# Mutating a minibinder against a PIN domain protein

The target is a PIN domain-containing protein from Actinomycetes.

Target sequence: MSEEMYLIDNNVLSHLSLAQRASEFFRTQCRLPSEVLHEAKGYPDTEVLKEVEYRTTASVLGHLRTVMATVPENDTALVNLYANKGSADPMLVACALDAMQETESLLFGPTCVIVSNDKAVRVKAAELGVESCTR

Starting minibinder: MSDHERFLRRLRELADRHDPELAALLRGLPPGQPVMIIRAPDEPDEPSIWYVAYREGRRAHQYTSRLPN

Every structure and outcome here is a computed prediction, and none has been measured.

## R58G

Q: What happens when the binder's loop residue Arg58 becomes glycine?

A: R58G is favored by the calculation over the starting design. Arg58 rests against target Glu73, whereas Gly58 forms a hydrogen bond with target Asn74, backbone to backbone. Binder Ile49 loses its contact with target Ala58. Glycine allows backbone angles that strain other residues, which may help the two loops pair. This design becomes the template, the running best on which further mutations are made.

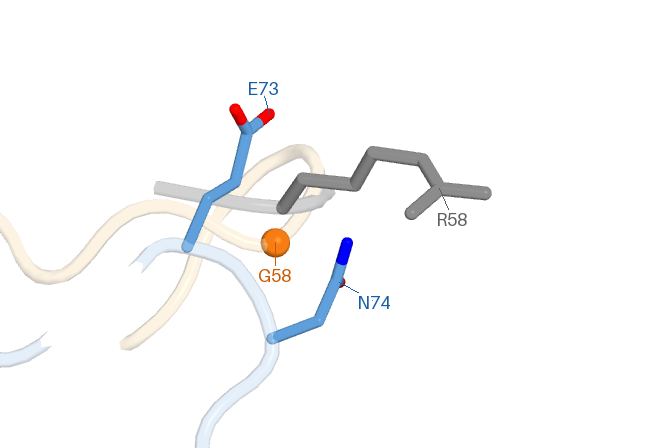
R58G beside Glu73 and Asn74, with the old side chain in gray, the new residue in orange and these target residues in blue. These views use one predicted model apiece and draw its polar contacts as dashes; some don't hold up in repeat predictions, and the text doesn't count them.

## R59M

Q: How does methionine fare in place of Arg59, on the binder's third strand?

A: The calculation disfavors R59M, so the template stays. Arg59 only grazes target Glu73, and methionine finds no lasting partner. Elsewhere the binder gains contacts with target Ala58 and Glu73, but its Gln62 and Thr64 stop packing against target Met68 and Arg65, respectively. The cost may lie in this loosening along the strand.

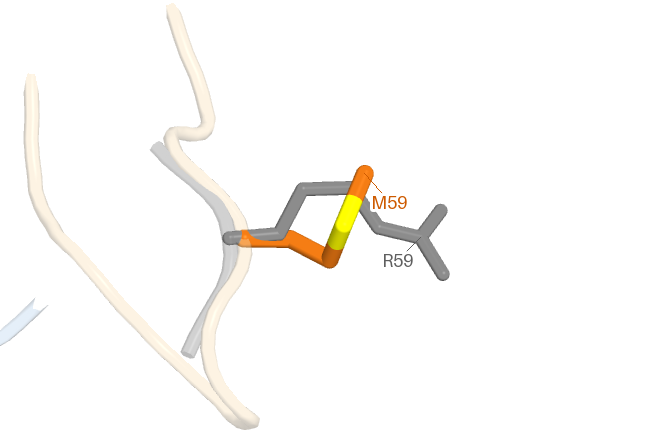
R59M, with the old binder superimposed on the new pose.

## G58E

Q: What if the binder's Gly58 becomes glutamate?

A: G58E is predicted to be damaging, and glycine is kept. The backbone hydrogen bond to target Asn74 disappears, leaving Glu58 brushing target Glu73. Like charges may contribute, but arginine also does worse than glycine here, so backbone freedom is the simpler inference.

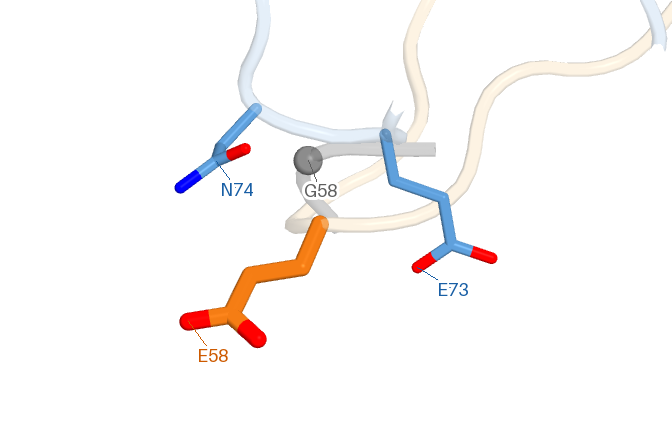
G58E near target Glu73 and Asn74.

## G57D

Q: What does aspartate do in place of Gly57, in the same binder loop?

A: G57D is disfavored by the calculation and set aside. Glycine lightly touches target Glu73, while aspartate holds no stable contact. So small a difference explains little, though the turn may need glycine's flexibility, or a negative charge may suit this acidic target loop poorly.

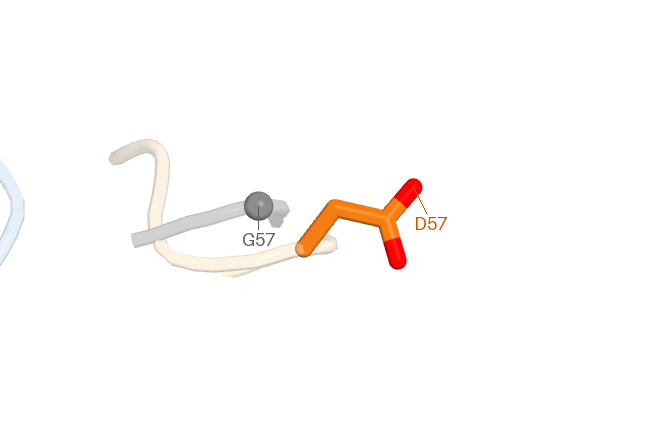
G57D in the binder, with no target residue near enough to show.

## H4F

Q: How does the design respond to phenylalanine at His4, in the binder's first helix?

A: The prediction is that H4F is damaging, so histidine remains. His4 both lies against target Asn84 and hydrogen-bonds to it, while phenylalanine keeps only the packing. Farther away, binder Glu43 gains a salt bridge with target Arg55, and binder Thr64 stops packing against target Arg65. These mixed changes do not single out a cause.

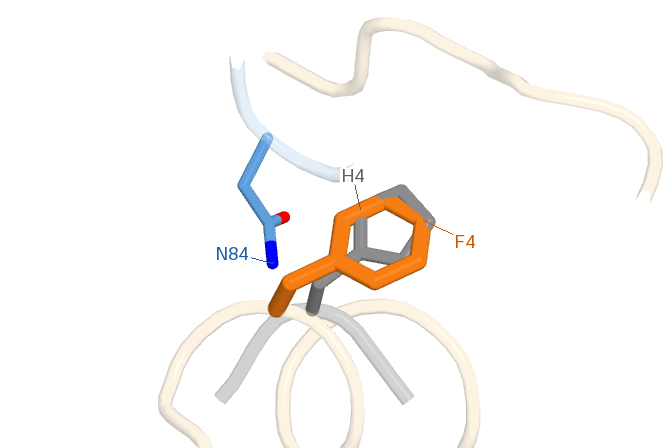
H4F next to target Asn84.

## F7R

Q: What follows when Phe7, in that same binder helix, becomes arginine?

A: F7R is predicted to be advantageous and joins the template. Phe7 has no consistent partner on the target, but Arg7 forms a salt bridge with target Glu35 and leans on target His38. Binder Asp3 also settles against that histidine, and binder Ile49 regains target Ala58. A long, positive side chain seems well suited to reaching an acidic group that phenylalanine cannot pair with.

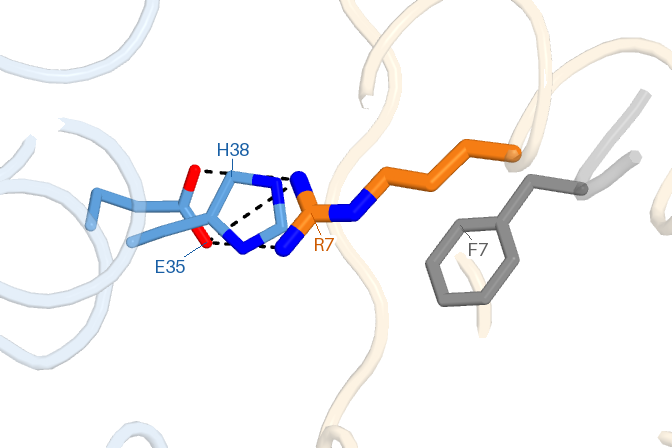
F7R with target Glu35 and His38.

## P41Q

Q: What is the effect of replacing the binder's loop residue Pro41 with glutamine?

A: The calculation favors P41Q, which is carried forward. Proline only skims target Thr56. The backbone of Gln41 hydrogen-bonds to the backbone of that threonine and to target Arg55. Next door, binder Asp42 gains hydrogen bonds to target Arg55 and to the backbone of target Ala58, while binder Thr64 loses its packing against target Arg65.

Proline restricts the chain and has no amide hydrogen to donate. Because Gln41 bonds through its backbone, the benefit may come more from removing proline than from adding glutamine.

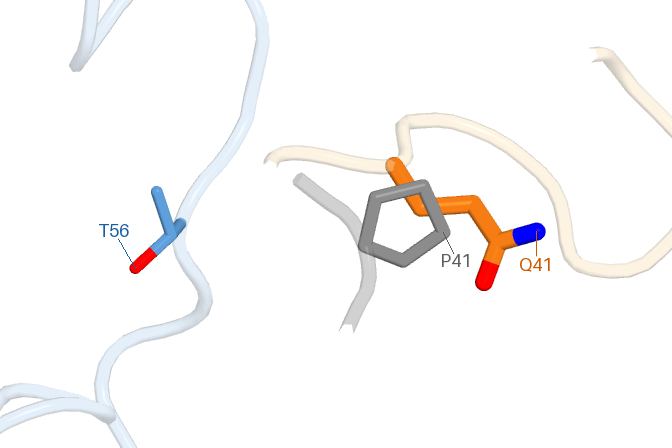
P41Q alongside target Thr56.

## Q33S

Q: What happens when the binder's loop residue Gln33 is shortened to serine?

A: Q33S is predicted to be tolerated, without a gain, so the template is unchanged. A faint contact with target Asn84 goes. Binder Arg55 trades a hydrogen bond to the backbone of target Asp75 for packing against target Leu81, and binder Thr64 bonds to target Arg65. Gln33 itself appears to contribute little.

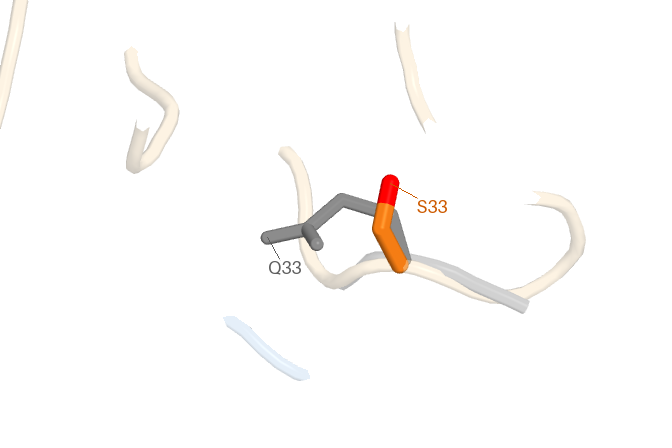
Q33S, with no target residue within drawing range.

## A53S

Q: How does serine compare with Ala53, on the binder's second strand?

A: The calculation neither favors nor disfavors A53S, and alanine stays. Alanine sits at the edge of contact with target Met68 and Leu81, and serine still just reaches the methionine. An added hydroxyl is probably small enough to fit without much disturbance.

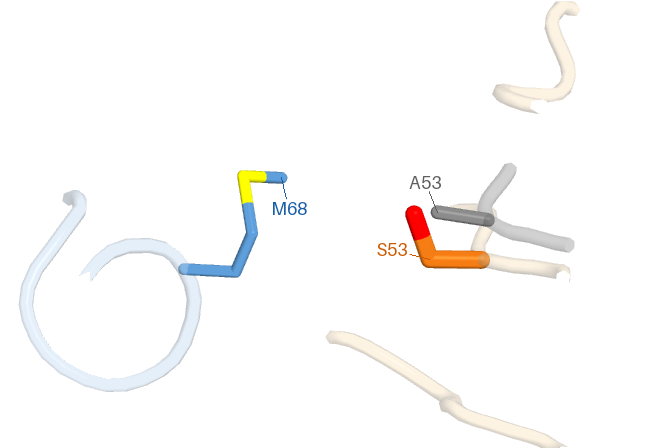
A53S near target Met68.

## N69Q

Q: What if Asn69, at the binder's C-terminus, becomes glutamine?

A: N69Q is predicted to be neutral and is not adopted. Neither amide engages the target steadily, so the extra length apparently has nothing to act on.

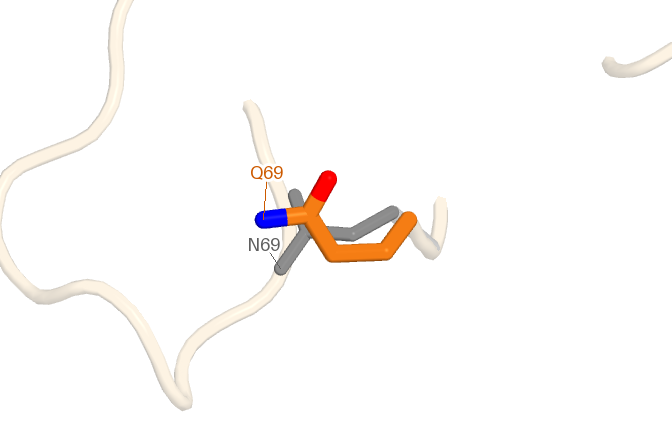
N69Q, with no target residue close enough to appear.

## Y54L

Q: How does leucine do in place of Tyr54, on the binder's second strand?

A: Y54L is tolerated in the prediction, and the template keeps tyrosine. The ring's glancing contact with target Leu81 is lost, as are the packing of binder His4 against target Asn84 and of binder Pro34 against target Tyr82. Binder Ile38 picks up target Ser87. The tyrosine seems peripheral to the interface.

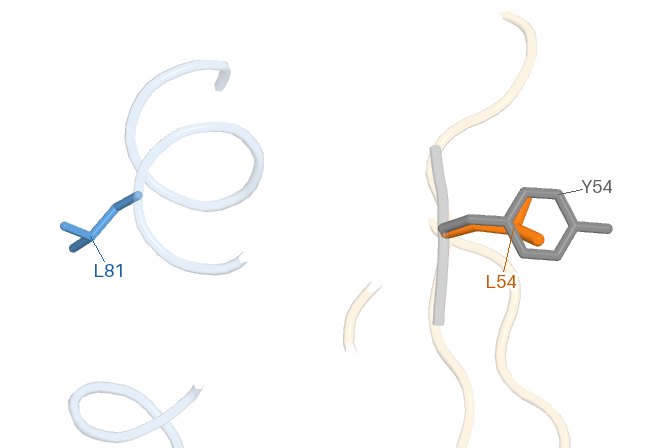
Y54L beside target Leu81.

## Q33R

Q: What does a positive charge do at the binder's Gln33?

A: Q33R makes no clear difference to the calculation and is left out. Arginine gives up the marginal contact with target Asn84 without finding another, and binder Pro34 comes away from target Leu81. Unlike binder Arg7, this arginine forms no salt bridge with the target.

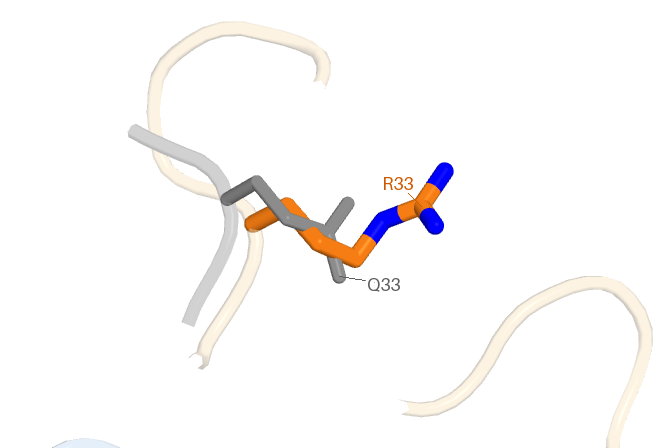
Q33R in the binder, without any nearby target residue to draw.

## H4R

Q: What happens with arginine in place of the binder's His4?

A: H4R is predicted to be tolerated, and histidine is retained. Arginine only brushes target Leu81 and Asn84, and binder Asp3 loses its salt bridge with target Lys41. The hydrogen bond to target Asn84 thus looks dispensable, so its loss alone is unlikely to explain H4F. This position may simply prefer a polar residue.

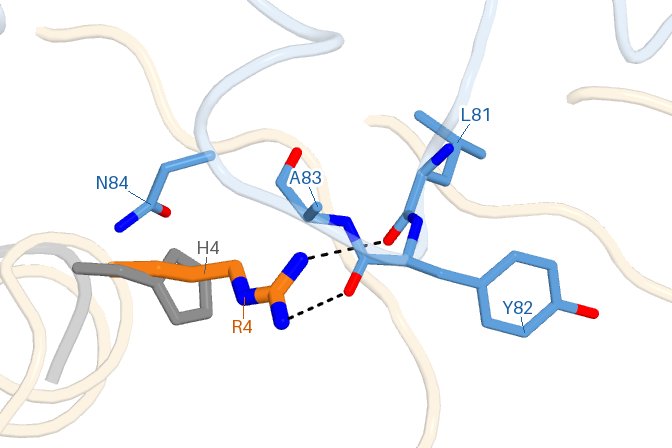
H4R with target Leu81, Tyr82, Ala83 and Asn84.

## R55F

Q: What comes of exchanging the binder's Arg55, on the second strand, for phenylalanine?

A: R55F is favored by the calculation and enters the template. Arginine lies against target Asn74 and hydrogen-bonds to the backbone of target Asp75. Phenylalanine instead nestles among target Val71, Glu73, Val79 and Leu81. This largely hydrophobic patch plausibly suits an aromatic ring better than a charged group.

Nearby, the backbone of binder Gly58 now hydrogen-bonds with target Glu73. Binder Ile38 trades target Glu35 for Ser87, and binder His4 no longer packs against target Asn84.

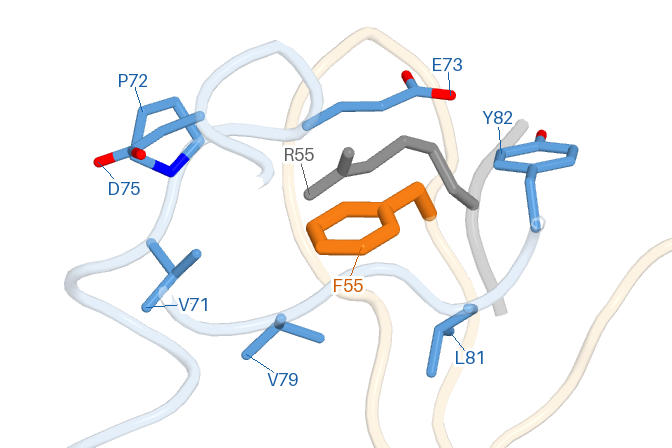
R55F among target residues including Val71, Glu73, Asp75, Val79 and Leu81.

## Q33K

Q: How does lysine fare at the binder's Gln33?

A: The calculation is indifferent to Q33K, so glutamine stays. A slight touch on target Tyr82 vanishes, along with the salt bridge from binder Asp3 to target Lys41. Serine, arginine and lysine all behave alike here, suggesting that this side chain does little for the interface.

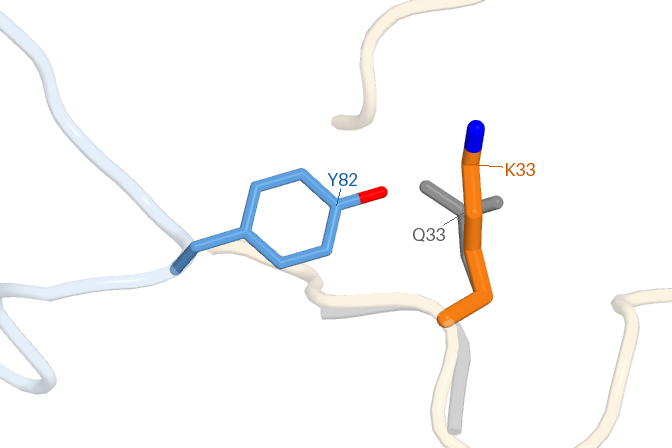
Q33K near target Tyr82.

## A53Y

Q: What happens when the binder's Ala53 becomes tyrosine?

A: A53Y is predicted to be severely damaging and is dropped. Where alanine hardly reaches target Met68 and Leu81, tyrosine presses against target Leu64 and Met68. Binder Pro34 shifts from target Leu81 and Tyr82 to Val79, and binder Met36 from target Leu81 to Leu64. Since serine is tolerated, bulk is the likely problem: the ring seems to make its contacts by displacing those around it.

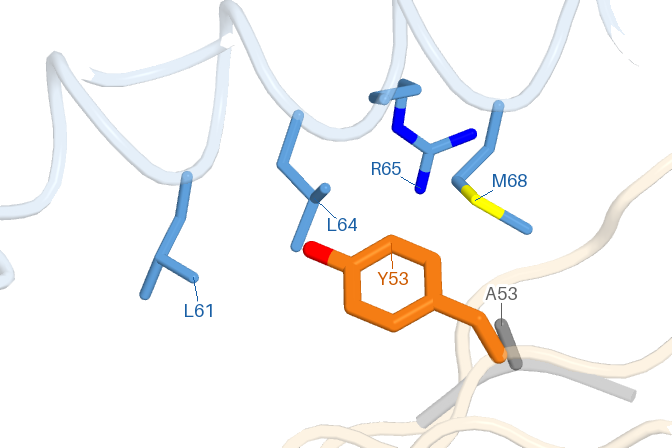
A53Y with target Leu61, Leu64, Arg65 and Met68.

## Y51E

Q: How does glutamate compare with Tyr51, on the binder's second strand?

A: The calculation disfavors Y51E, and tyrosine is kept. The ring covers target Leu61 and Leu64. Glutamate holds on to the first and forms a salt bridge with target Arg65, but leaves the second. Binder Phe55 also loses target Val71, and binder Asp3 its bridge to target Lys41. The new ion pair apparently cannot make up for the lost hydrophobic packing.

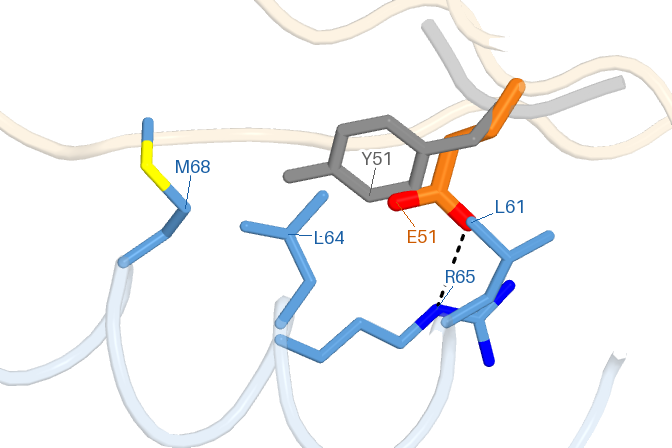
Y51E facing target Leu61, Leu64, Arg65 and Met68.

## R39P

Q: What does proline do in place of Arg39, on the binder's first strand?

A: R39P is predicted to be tolerated, and the template stays as it is. Both residues only graze target Thr56. Binder Ile38 swaps target Leu61 for Glu35, and binder Arg7 loses a hydrogen bond to target His38. Proline often disrupts strands, and the contacts do not explain why it is accommodated here.

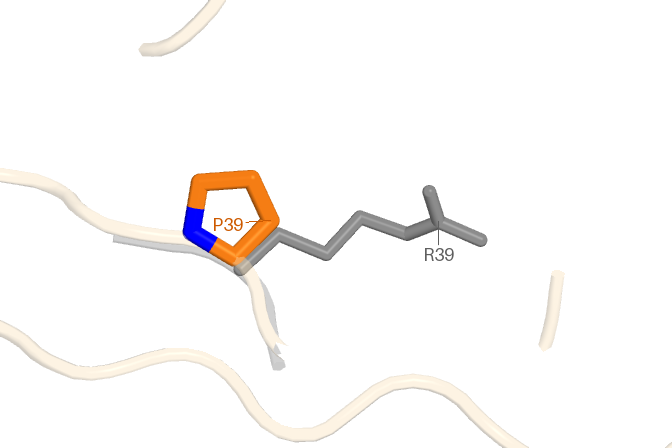
R39P, with no target residue near enough to include.

## D3S

Q: What if Asp3, in the binder's first helix, becomes serine?

A: D3S comes out neutral in the calculation and is not carried forward. Aspartate's salt bridge with target Lys41 gives way to a hydrogen bond from serine to target His38. Binder Arg7 loses its own bond to that histidine, while binder Arg6 is no longer close to the like charge of target Lys41. These gains and losses may roughly cancel.

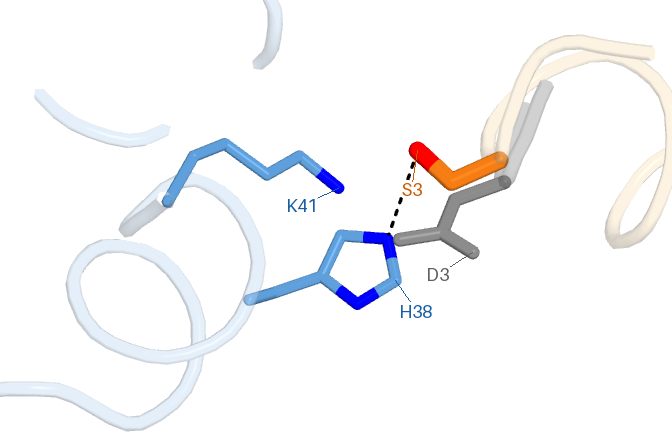
D3S with target His38 and Lys41.

## F7R, P41Q, R55F and R58G together

The best design carries these four mutations. The calculation strongly favors it over the starting design and predicts its interface with confidence.

Final sequence: MSDHERRLRRLRELADRHDPELAALLRGLPPGQPVMIIRAQDEPDEPSIWYVAYFEGGRAHQYTSRLPN

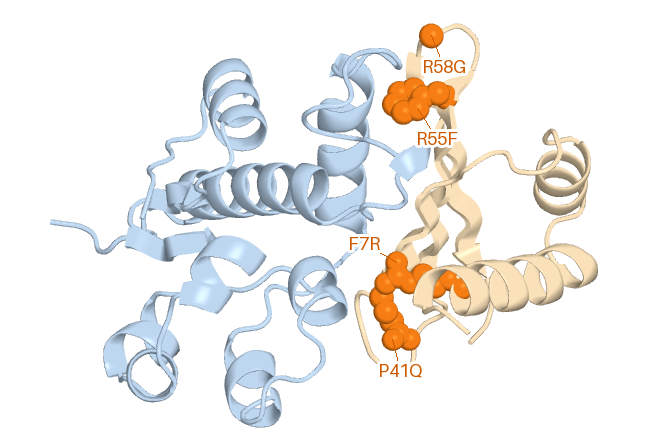
The final complex, with the target in pale blue, the binder in pale orange and the side chains that differ from the start as orange spheres.

## What this target wants from a binder

The predictions favor a hydrophobic binder face against the target's Leu61, Leu64, Met68 and Leu81. An aromatic ring does better than the charged alternative at binder position 51, over target Leu61 and Leu64, and at position 55, against target Val71, Val79 and Leu81. Binder Pro34, Met36, Ile38, Ala40, Ile49 and Ala60 complete this face, and binder Gln62 bonds to the backbone of target Arg65, although none of these is varied here. Binder position 53 should stay small, as alanine or serine.

Around that face, the predictions favor loops that can offer their backbones for hydrogen bonding: binder Gly58 toward target Glu73, and binder Gln41 and Asp42 toward target Arg55 and Thr56. They also favor a long, positive side chain at binder position 7 to meet target Glu35. Binder positions 3, 33, 39, 54 and 69 accept the replacements tried.

In the binder, the predictions argue most strongly against bulk at position 53. They also argue against acidic replacements for Gly57 and Gly58, proline at 41, phenylalanine at 4, methionine at 59, and giving up the packing of Tyr51 for a salt bridge.